The target was a bacterial CRM domain-containing protein.

Target sequence: MESGSEDQPRLTGAERSKLRSLAQTLDPKVFVGKAGVNTGIANLLAEAFRNADLVKVRFTAEREEMDKQAQELAKLTESEVIGSVGRTATFFKLGAEIE

Starting nanobody, numbered sequentially along the chain: EVQLVESGGGLVQAGGSLRLSCAASGFISGITVTGWYRQAPGKQRVVVASILESGSARYANSVKGRFTISRDNAKNTVYLQMNSLKPEDTAVYYCARKTVLTTGDDASWGQGTQVTVSS

Modelled complex:
Amino acid sequence: MESGSEDQPRLTGAERSKLRSLAQTLDPKVFVGKAGVNTGIANLLAEAFRNADLVKVRFTAEREEMDKQAQELAKLTESEVIGSVGRTATFFKLGAEIE
Amino acid sequence: EVQLVESGGGLVQAGGSLRLSCAASGFISGITVTGWYRQAPGKQRVVVASILESGSARYANSVKGRFTISRDNAKNTVYLQMNSLKPEDTAVYYCARKTVLTTGDDASWGQGTQVTVSS
Repeated sequence: MESGSEDQPRLTGAERSKLRSLAQTLDPKVFVGKAGVNTGIANLLAEAFRNADLVKVRFTAEREEMDKQAQELAKLTESEVIGSVGRTATFFKLGAEIE
Repeated sequence: EVQLVESGGGLVQAGGSLRLSCAASGFISGITVTGWYRQAPGKQRVVVASILESGSARYANSVKGRFTISRDNAKNTVYLQMNSLKPEDTAVYYCARKTVLTTGDDASWGQGTQVTVSS
């Protein structure tokens, strides 16, 4: 149903599972170092989304802090974390914009 | 391979409505993303709206609240309902289909349909 509010993608469970499977084939494109998440890293992820809707990011932080950084990065880029493996998390943004 | 056929463009007065259609034939493996893009004279082509097979959608801020992307899976067709049209919406509108892993270079594109909004 159309509305005046901003629509966000709502992934089904099946879609999430398939996206996580596809993520296994990706190499990381963005790397988060000890300085953590900032606008520079957010800009790098946004640029990576110009080439694909699904982008893997590698982190240096331990799992608990990595999860926090990933959620922060998702907010900054208006994307969604669909899964993580080891020190990586994969981000999804539907129909990434070409500026 | 996927082929896309666009229709529904035309001339309309400001405040009016148009509905664009993008009928697809053929097959593409994976999670598909279909989007509407537009290119105004002298401007770069930009995304207007995108939709997943499930119906989940995202919109450019400039059209949010006025345009609605939708799909009919039985007809393999994606629509763009354009309401409250403005002269600034004048452009050639293209539909494109790709997978979530496919770069723009590998997307399938339609031929484009002209939308002209007069004041």

All structures and outcomes described here are computed predictions that have not been checked by measurement.

The G104P mutant, altered in CDR3, was a better predicted binder than the starting nanobody. Glycine had made no lasting contact with the target, and proline only grazed target R50, but the nanobody settled into a different position. So light a contact hardly explains the gain. Proline restricts the backbone far more than glycine does, so it may have held the loop in a useful shape. This mutant became the parent sequence.

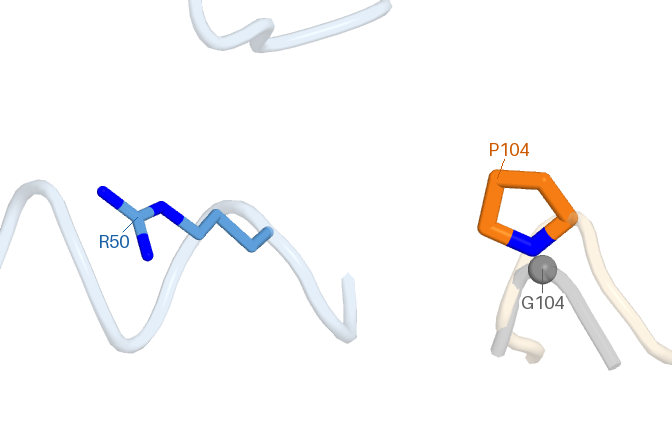
G104P near target R50, with the old residue in gray, the new one in orange and the target in blue. Dashes in these pictures mark polar contacts in a single prediction; the discussion ignores those that don't recur across predictions.

S50F, in CDR2, gave a far poorer predicted binder than the parent sequence. The small serine had rested against target L94, whereas phenylalanine lay against both L94 and G95. Other contacts rearranged: binder V47 moved from target E97 to I98, and binder R58 left target K93 for P9 and I98. The ring was probably too bulky to fit without displacing its neighbors.

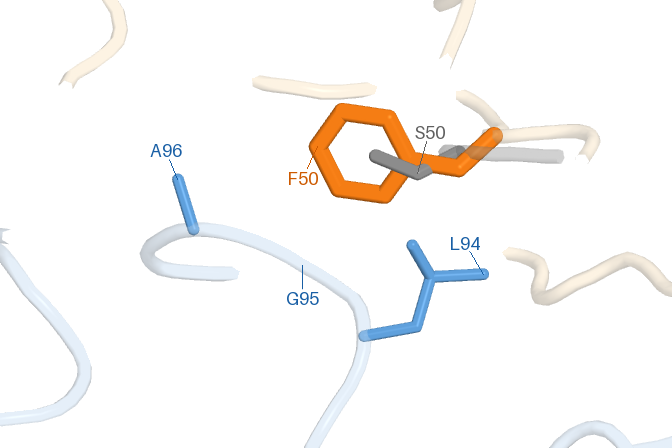
S50F beside target L94, G95 and A96.

With V100W in CDR3, the nanobody was a much poorer predicted binder. Valine had nestled against target L19 and D53 while its backbone formed a hydrogen bond with that of D53. No reliable placement on the target was found for the mutant, so its contacts could not be compared. Tryptophan may have needed too much room for the backbones to meet.

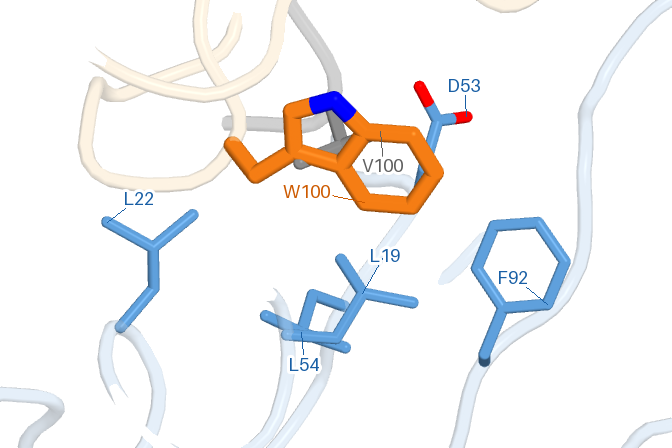
V100W with target L19, L22, D53, L54 and F92.

The CDR2 mutation A57T left predicted binding about the same and was not kept. Alanine had been in marginal contact with target E6, Q8, P9 and L94, and threonine brushed only L94. Binder V47 also lost its contact with target E97, at no evident cost. Position 57 seemed to contribute little with either side chain.

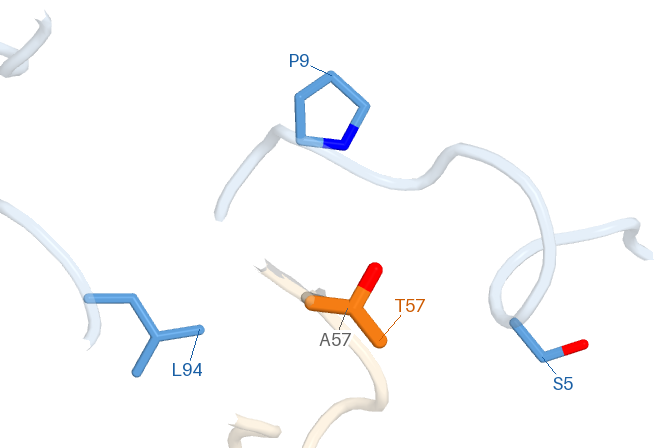
A57T near target S5, P9 and L94.

P104E, in CDR3, made a poorer predicted binder than the parent sequence. Proline's light touch on target R50 disappeared, and glutamate found no stable partner, despite carrying the opposite charge to that arginine. New framework contacts, from binder V46 to target E99 and binder V47 to target A96, did not compensate. The result fitted the idea that proline helped by shaping the loop.

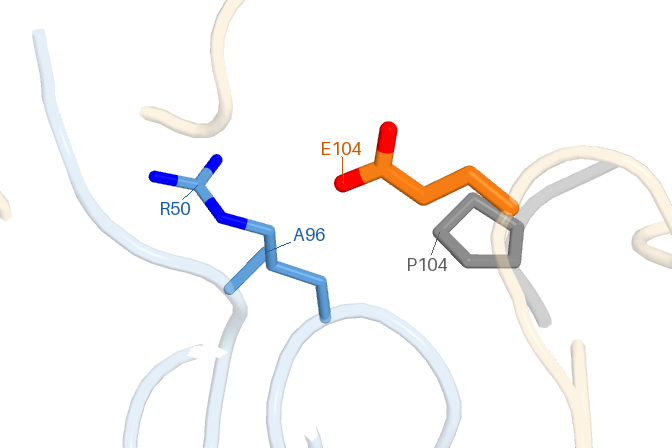
P104E with target R50 and A96.

The L52V mutant, changed in CDR2, was a poorer predicted binder. Leucine had sat firmly against target L94, while valine only skimmed L94 and E15. Both side chains are hydrophobic, but valine is shorter by a carbon and probably lacked the reach to keep the target leucine covered.

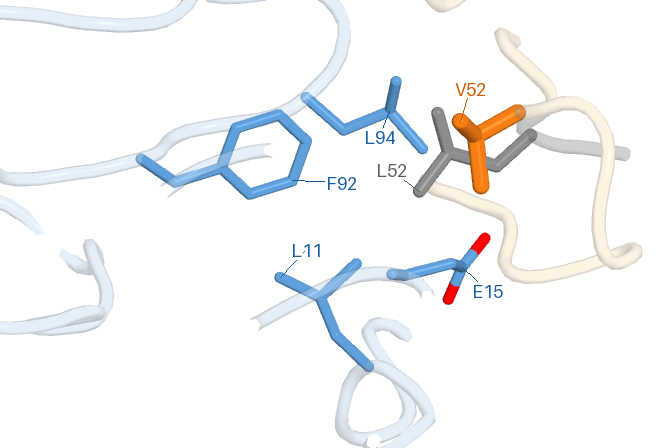
L52V among target L11, E15, F92 and L94.

Introducing S50R into CDR2 produced a poorer predicted binder. Arginine kept the contact that serine had made with target L94 and added a salt bridge to target D53, so the contacts alone did not explain the loss. That aspartate was already paired with binder K98 in the parent sequence. Another positive charge may have offered too little to repay fitting a long side chain into a small space.

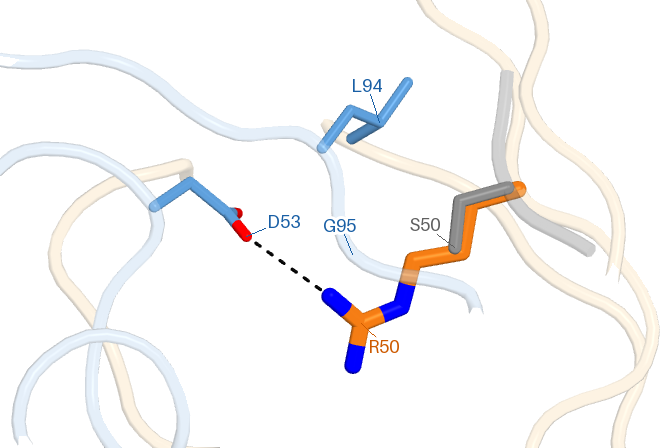
S50R with target D53, L94 and G95.

K98R, in CDR3, yielded a poorer predicted binder than the parent sequence. Arginine formed a salt bridge with target D53 just as lysine had, and contacts appeared between binder V47 and target I98 and between binder V100 and target F92. Nothing in these changes accounted for the decline. Possibly the broad, flat end of arginine fitted the site less well than the compact amine of lysine.

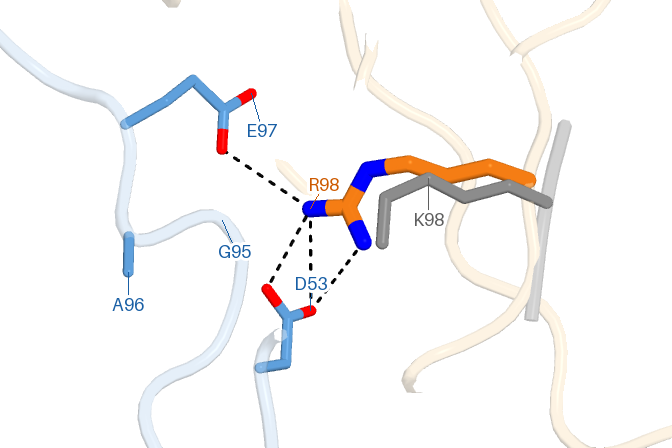
K98R alongside target D53, G95, A96 and E97.

The CDR2 mutant R58S was about as good a predicted binder as the parent sequence, which was retained. Arginine had lain against target K93 and L94 and formed a hydrogen bond to the L94 backbone, but it also brought a positive charge close to that of K93. Serine preserved the packing and the hydrogen bond with L94, and binder Y37 gained a contact with target I98. Relief of the charge repulsion may have balanced the lost packing on K93.

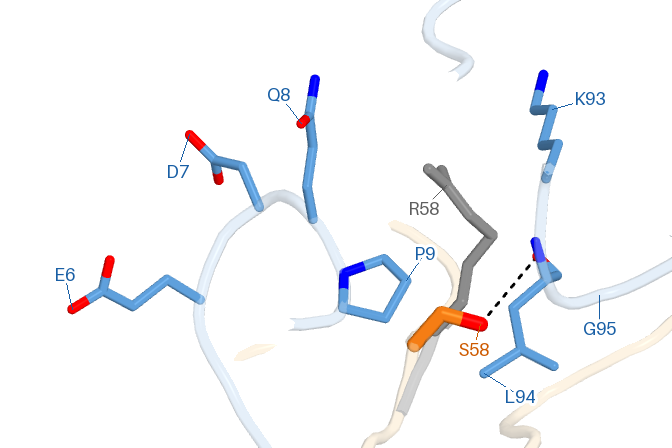
R58S with target E6 to P9 and K93 to G95.

I51Y, also in CDR2, made no appreciable difference to predicted binding and was not carried forward. Isoleucine had scarcely reached target L94. Tyrosine instead formed a hydrogen bond with target E2 and leaned on G4, near the target's N terminus. Chain ends are often mobile, which may be why these added contacts brought no benefit.

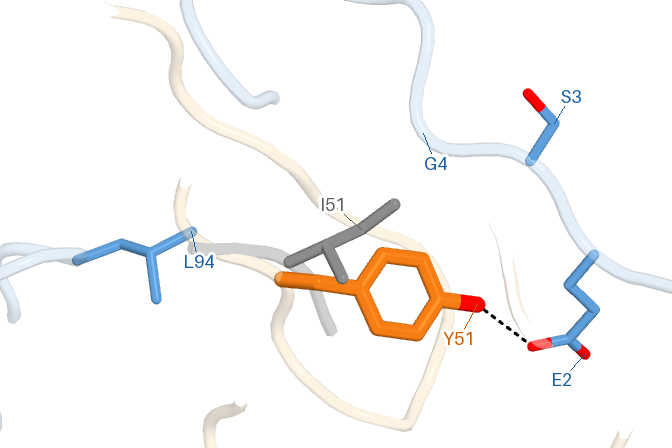
I51Y near target E2, S3, G4 and L94.

The L52N mutant was a far poorer predicted binder. Where the CDR2 leucine had pressed against target L94, asparagine left the complex without any dependable predicted arrangement. Asparagine is close to leucine in size and shape, but its amide is polar and costly to bury without hydrogen-bond partners. This suggested that the position needed hydrophobic character as well as reach.

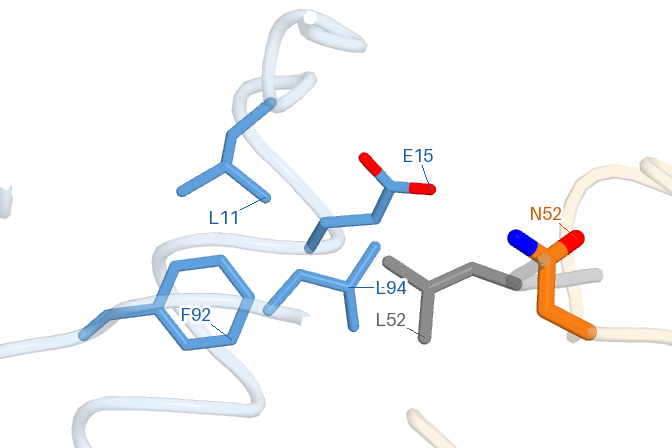
L52N with target L11, E15, F92 and L94.

In CDR3, L101Y resulted in a poorer predicted binder. Leucine had fitted into a hydrophobic patch formed by target L22, L26 and L54, of which tyrosine contacted only L22. The nanobody shifted, so that binder V100 no longer packed against target D53, nor binder R58 against target K93. Hydrogen bonds did form from V100 to the backbone of target L54 and from R58 to that of target G95. They apparently could not make up for a larger, flatter, more polar side chain in the leucine patch.

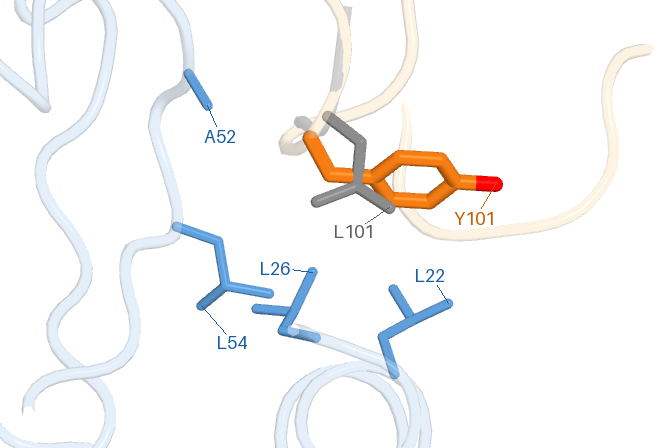
L101Y beside target L22, L26, A52 and L54.

V100I, at the adjacent CDR3 position, gave a poorer predicted binder than the parent sequence. Isoleucine retained valine's contacts with target L19 and D53, including the backbone hydrogen bond, and extended to target L22 and L54. Binder V47 lost touch with target E97, but that had also happened with A57T without harm. The contacts thus offered no clear cause. Taken with V100W, the result suggested that valine already filled the available space.

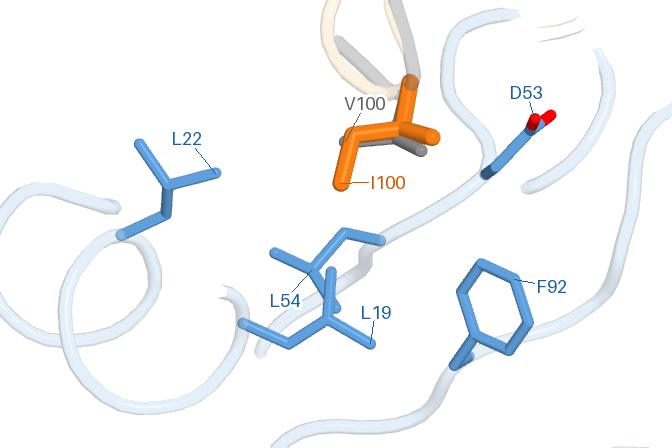
V100I among target L19, L22, D53, L54 and F92.

The T103S mutant, altered in CDR3, was a better predicted binder. Threonine had made only glancing contact with target N51, whereas serine sat against it and formed a backbone-to-backbone hydrogen bond. Binder V100 gained a similar bond with target L54, and framework residues Y37 and R45 closed onto target I98. Removing threonine's methyl group probably let the loop approach closely enough for the backbones to pair. This mutant, carrying G104P and T103S, became the parent sequence.

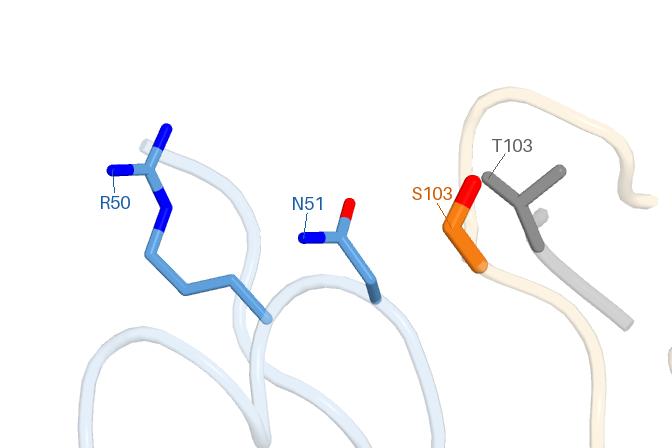
T103S next to target R50 and N51.

K98H, in CDR3, made the nanobody a much poorer predicted binder than the new parent sequence. Lysine's salt bridge with target D53 gave way to a faint contact. Histidine is shorter and mostly uncharged at neutral pH, so it probably offered neither the reach nor the charge to pair with the aspartate. Arginine, which kept the bridge, had cost less in the earlier background.

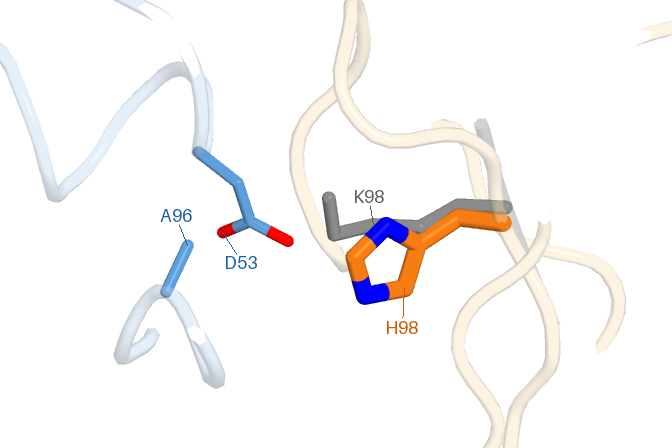
K98H with target D53 and A96.

The CDR3 mutation S103E led to a far poorer predicted binder. Glutamate still lay against target N51, but the backbone hydrogen bond seen with serine was gone, and a new contact between binder V100 and target F92 did not offset it. Of serine, threonine and glutamate, only the smallest supported that bond, which pointed to a tight fit. Placing an unpaired charge at the interface may have added to the penalty.

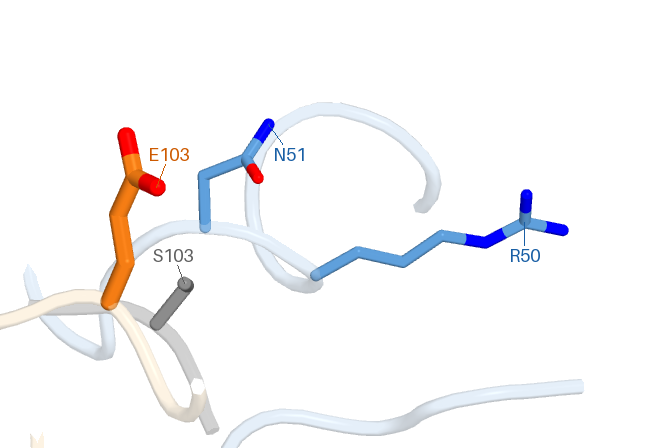
S103E beside target R50 and N51.

With L52Y in CDR2, the mutant was a much poorer predicted binder. In this parent sequence, leucine contacted target F92 and L94. Tyrosine kept L94 but exchanged F92 for L11 and E15. Binder E53 gained a salt bridge to target K18, and binder R58 reached target Q8. However, binder Y37 and R45 came away from target I98, and binder V100 lost its backbone bond to target L54. The larger ring may have wedged the nanobody away from these contacts.

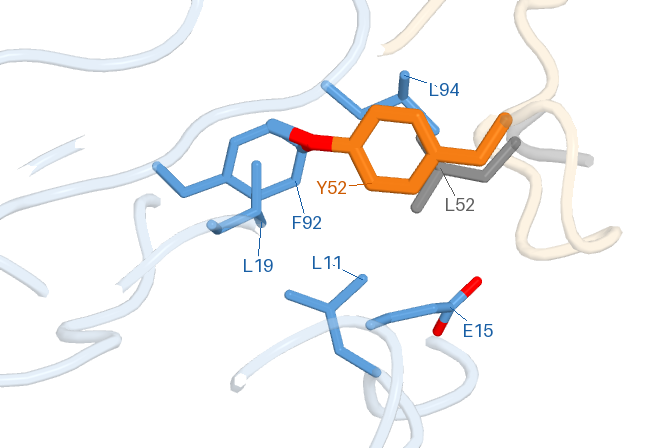
L52Y among target L11, E15, L19, F92 and L94.

S54G, in CDR2, produced a better predicted binder. Serine had touched target E15 and formed a hydrogen bond with it, while glycine hardly reached it. The gains came from neighboring binder residues: the G55 backbone formed a hydrogen bond with E15, L52 settled against the same glutamate, and E53 made a salt bridge with target K18. Glycine permits backbone angles that other residues disfavor, and it probably let the whole turn fit the target helix more closely. The mutation joined G104P and T103S in the parent sequence.

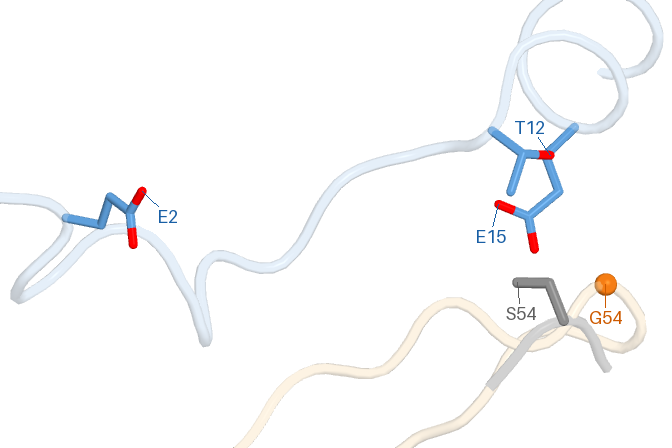
S54G near target E2, T12 and E15.

A57T, made in CDR2 of this updated parent sequence, gave a comparable predicted binder and was not adopted. Alanine and threonine both made only slight contact with target P9 and L94. As in the earlier background, the side chain seemed too peripheral for this small change to matter.

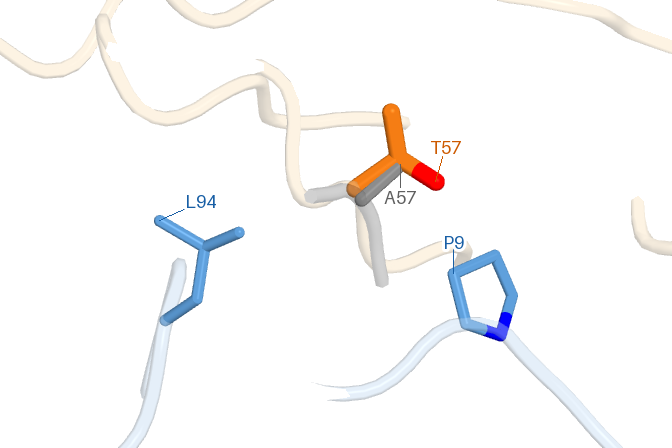
A57T with target P9 and L94.

The best design overall carried S54G, T103S and G104P. It was a far better predicted binder than the starting nanobody, and its interface was modelled with confidence.

Final sequence: EVQLVESGGGLVQAGGSLRLSCAASGFISGITVTGWYRQAPGKQRVVVASILEGGSARYANSVKGRFTISRDNAKNTVYLQMNSLKPEDTAVYYCARKTVLTSPDDASWGQGTQVTVSS

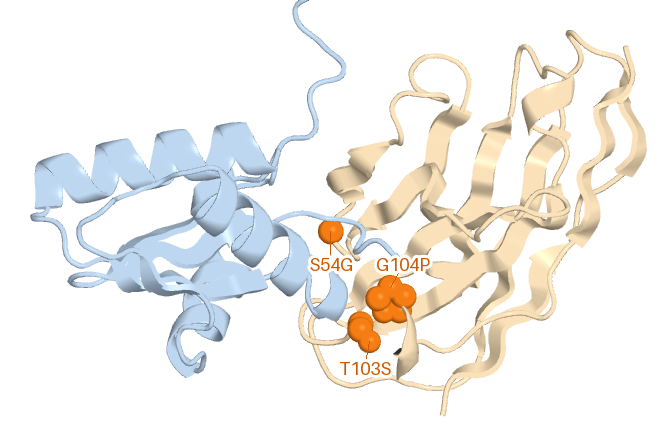
The whole final complex, with the target in pale blue, the binder in pale orange and the side chains that differ from the start as orange spheres.

The predictions favored a binder that covered the target's hydrophobic surface with aliphatic side chains of closely matched size. Binder L52 lay against target F92 and L94, binder V100 against target L19, and binder L101 against target L22, L26 and L54. Around these, the favored design paired binder K98 with target D53 and binder E53 with target K18. Its CDR3 backbone bonded to that of target N51, D53 and L54, while framework residues Y37, R45 and W109 gathered around target I98.

In the loops, the predictions preferred residues that appeared to help the backbone fit. These were glycine at binder position 54, with G55 and S56 bonding to target E15, serine at 103 against target N51, and proline at 104, which in the final complex rested on target A96 and I98. Binder positions 51, 57 and 58 tolerated the mutations tried. The changes to avoid were bulkier residues at binder positions 50, 100, 101 and 103, a shorter, polar or aromatic residue at 52, glutamate at 104, and arginine or histidine in place of lysine at 98. Added contacts alone were a poor guide, since several larger side chains touched more of the target and still gave poorer predicted binders.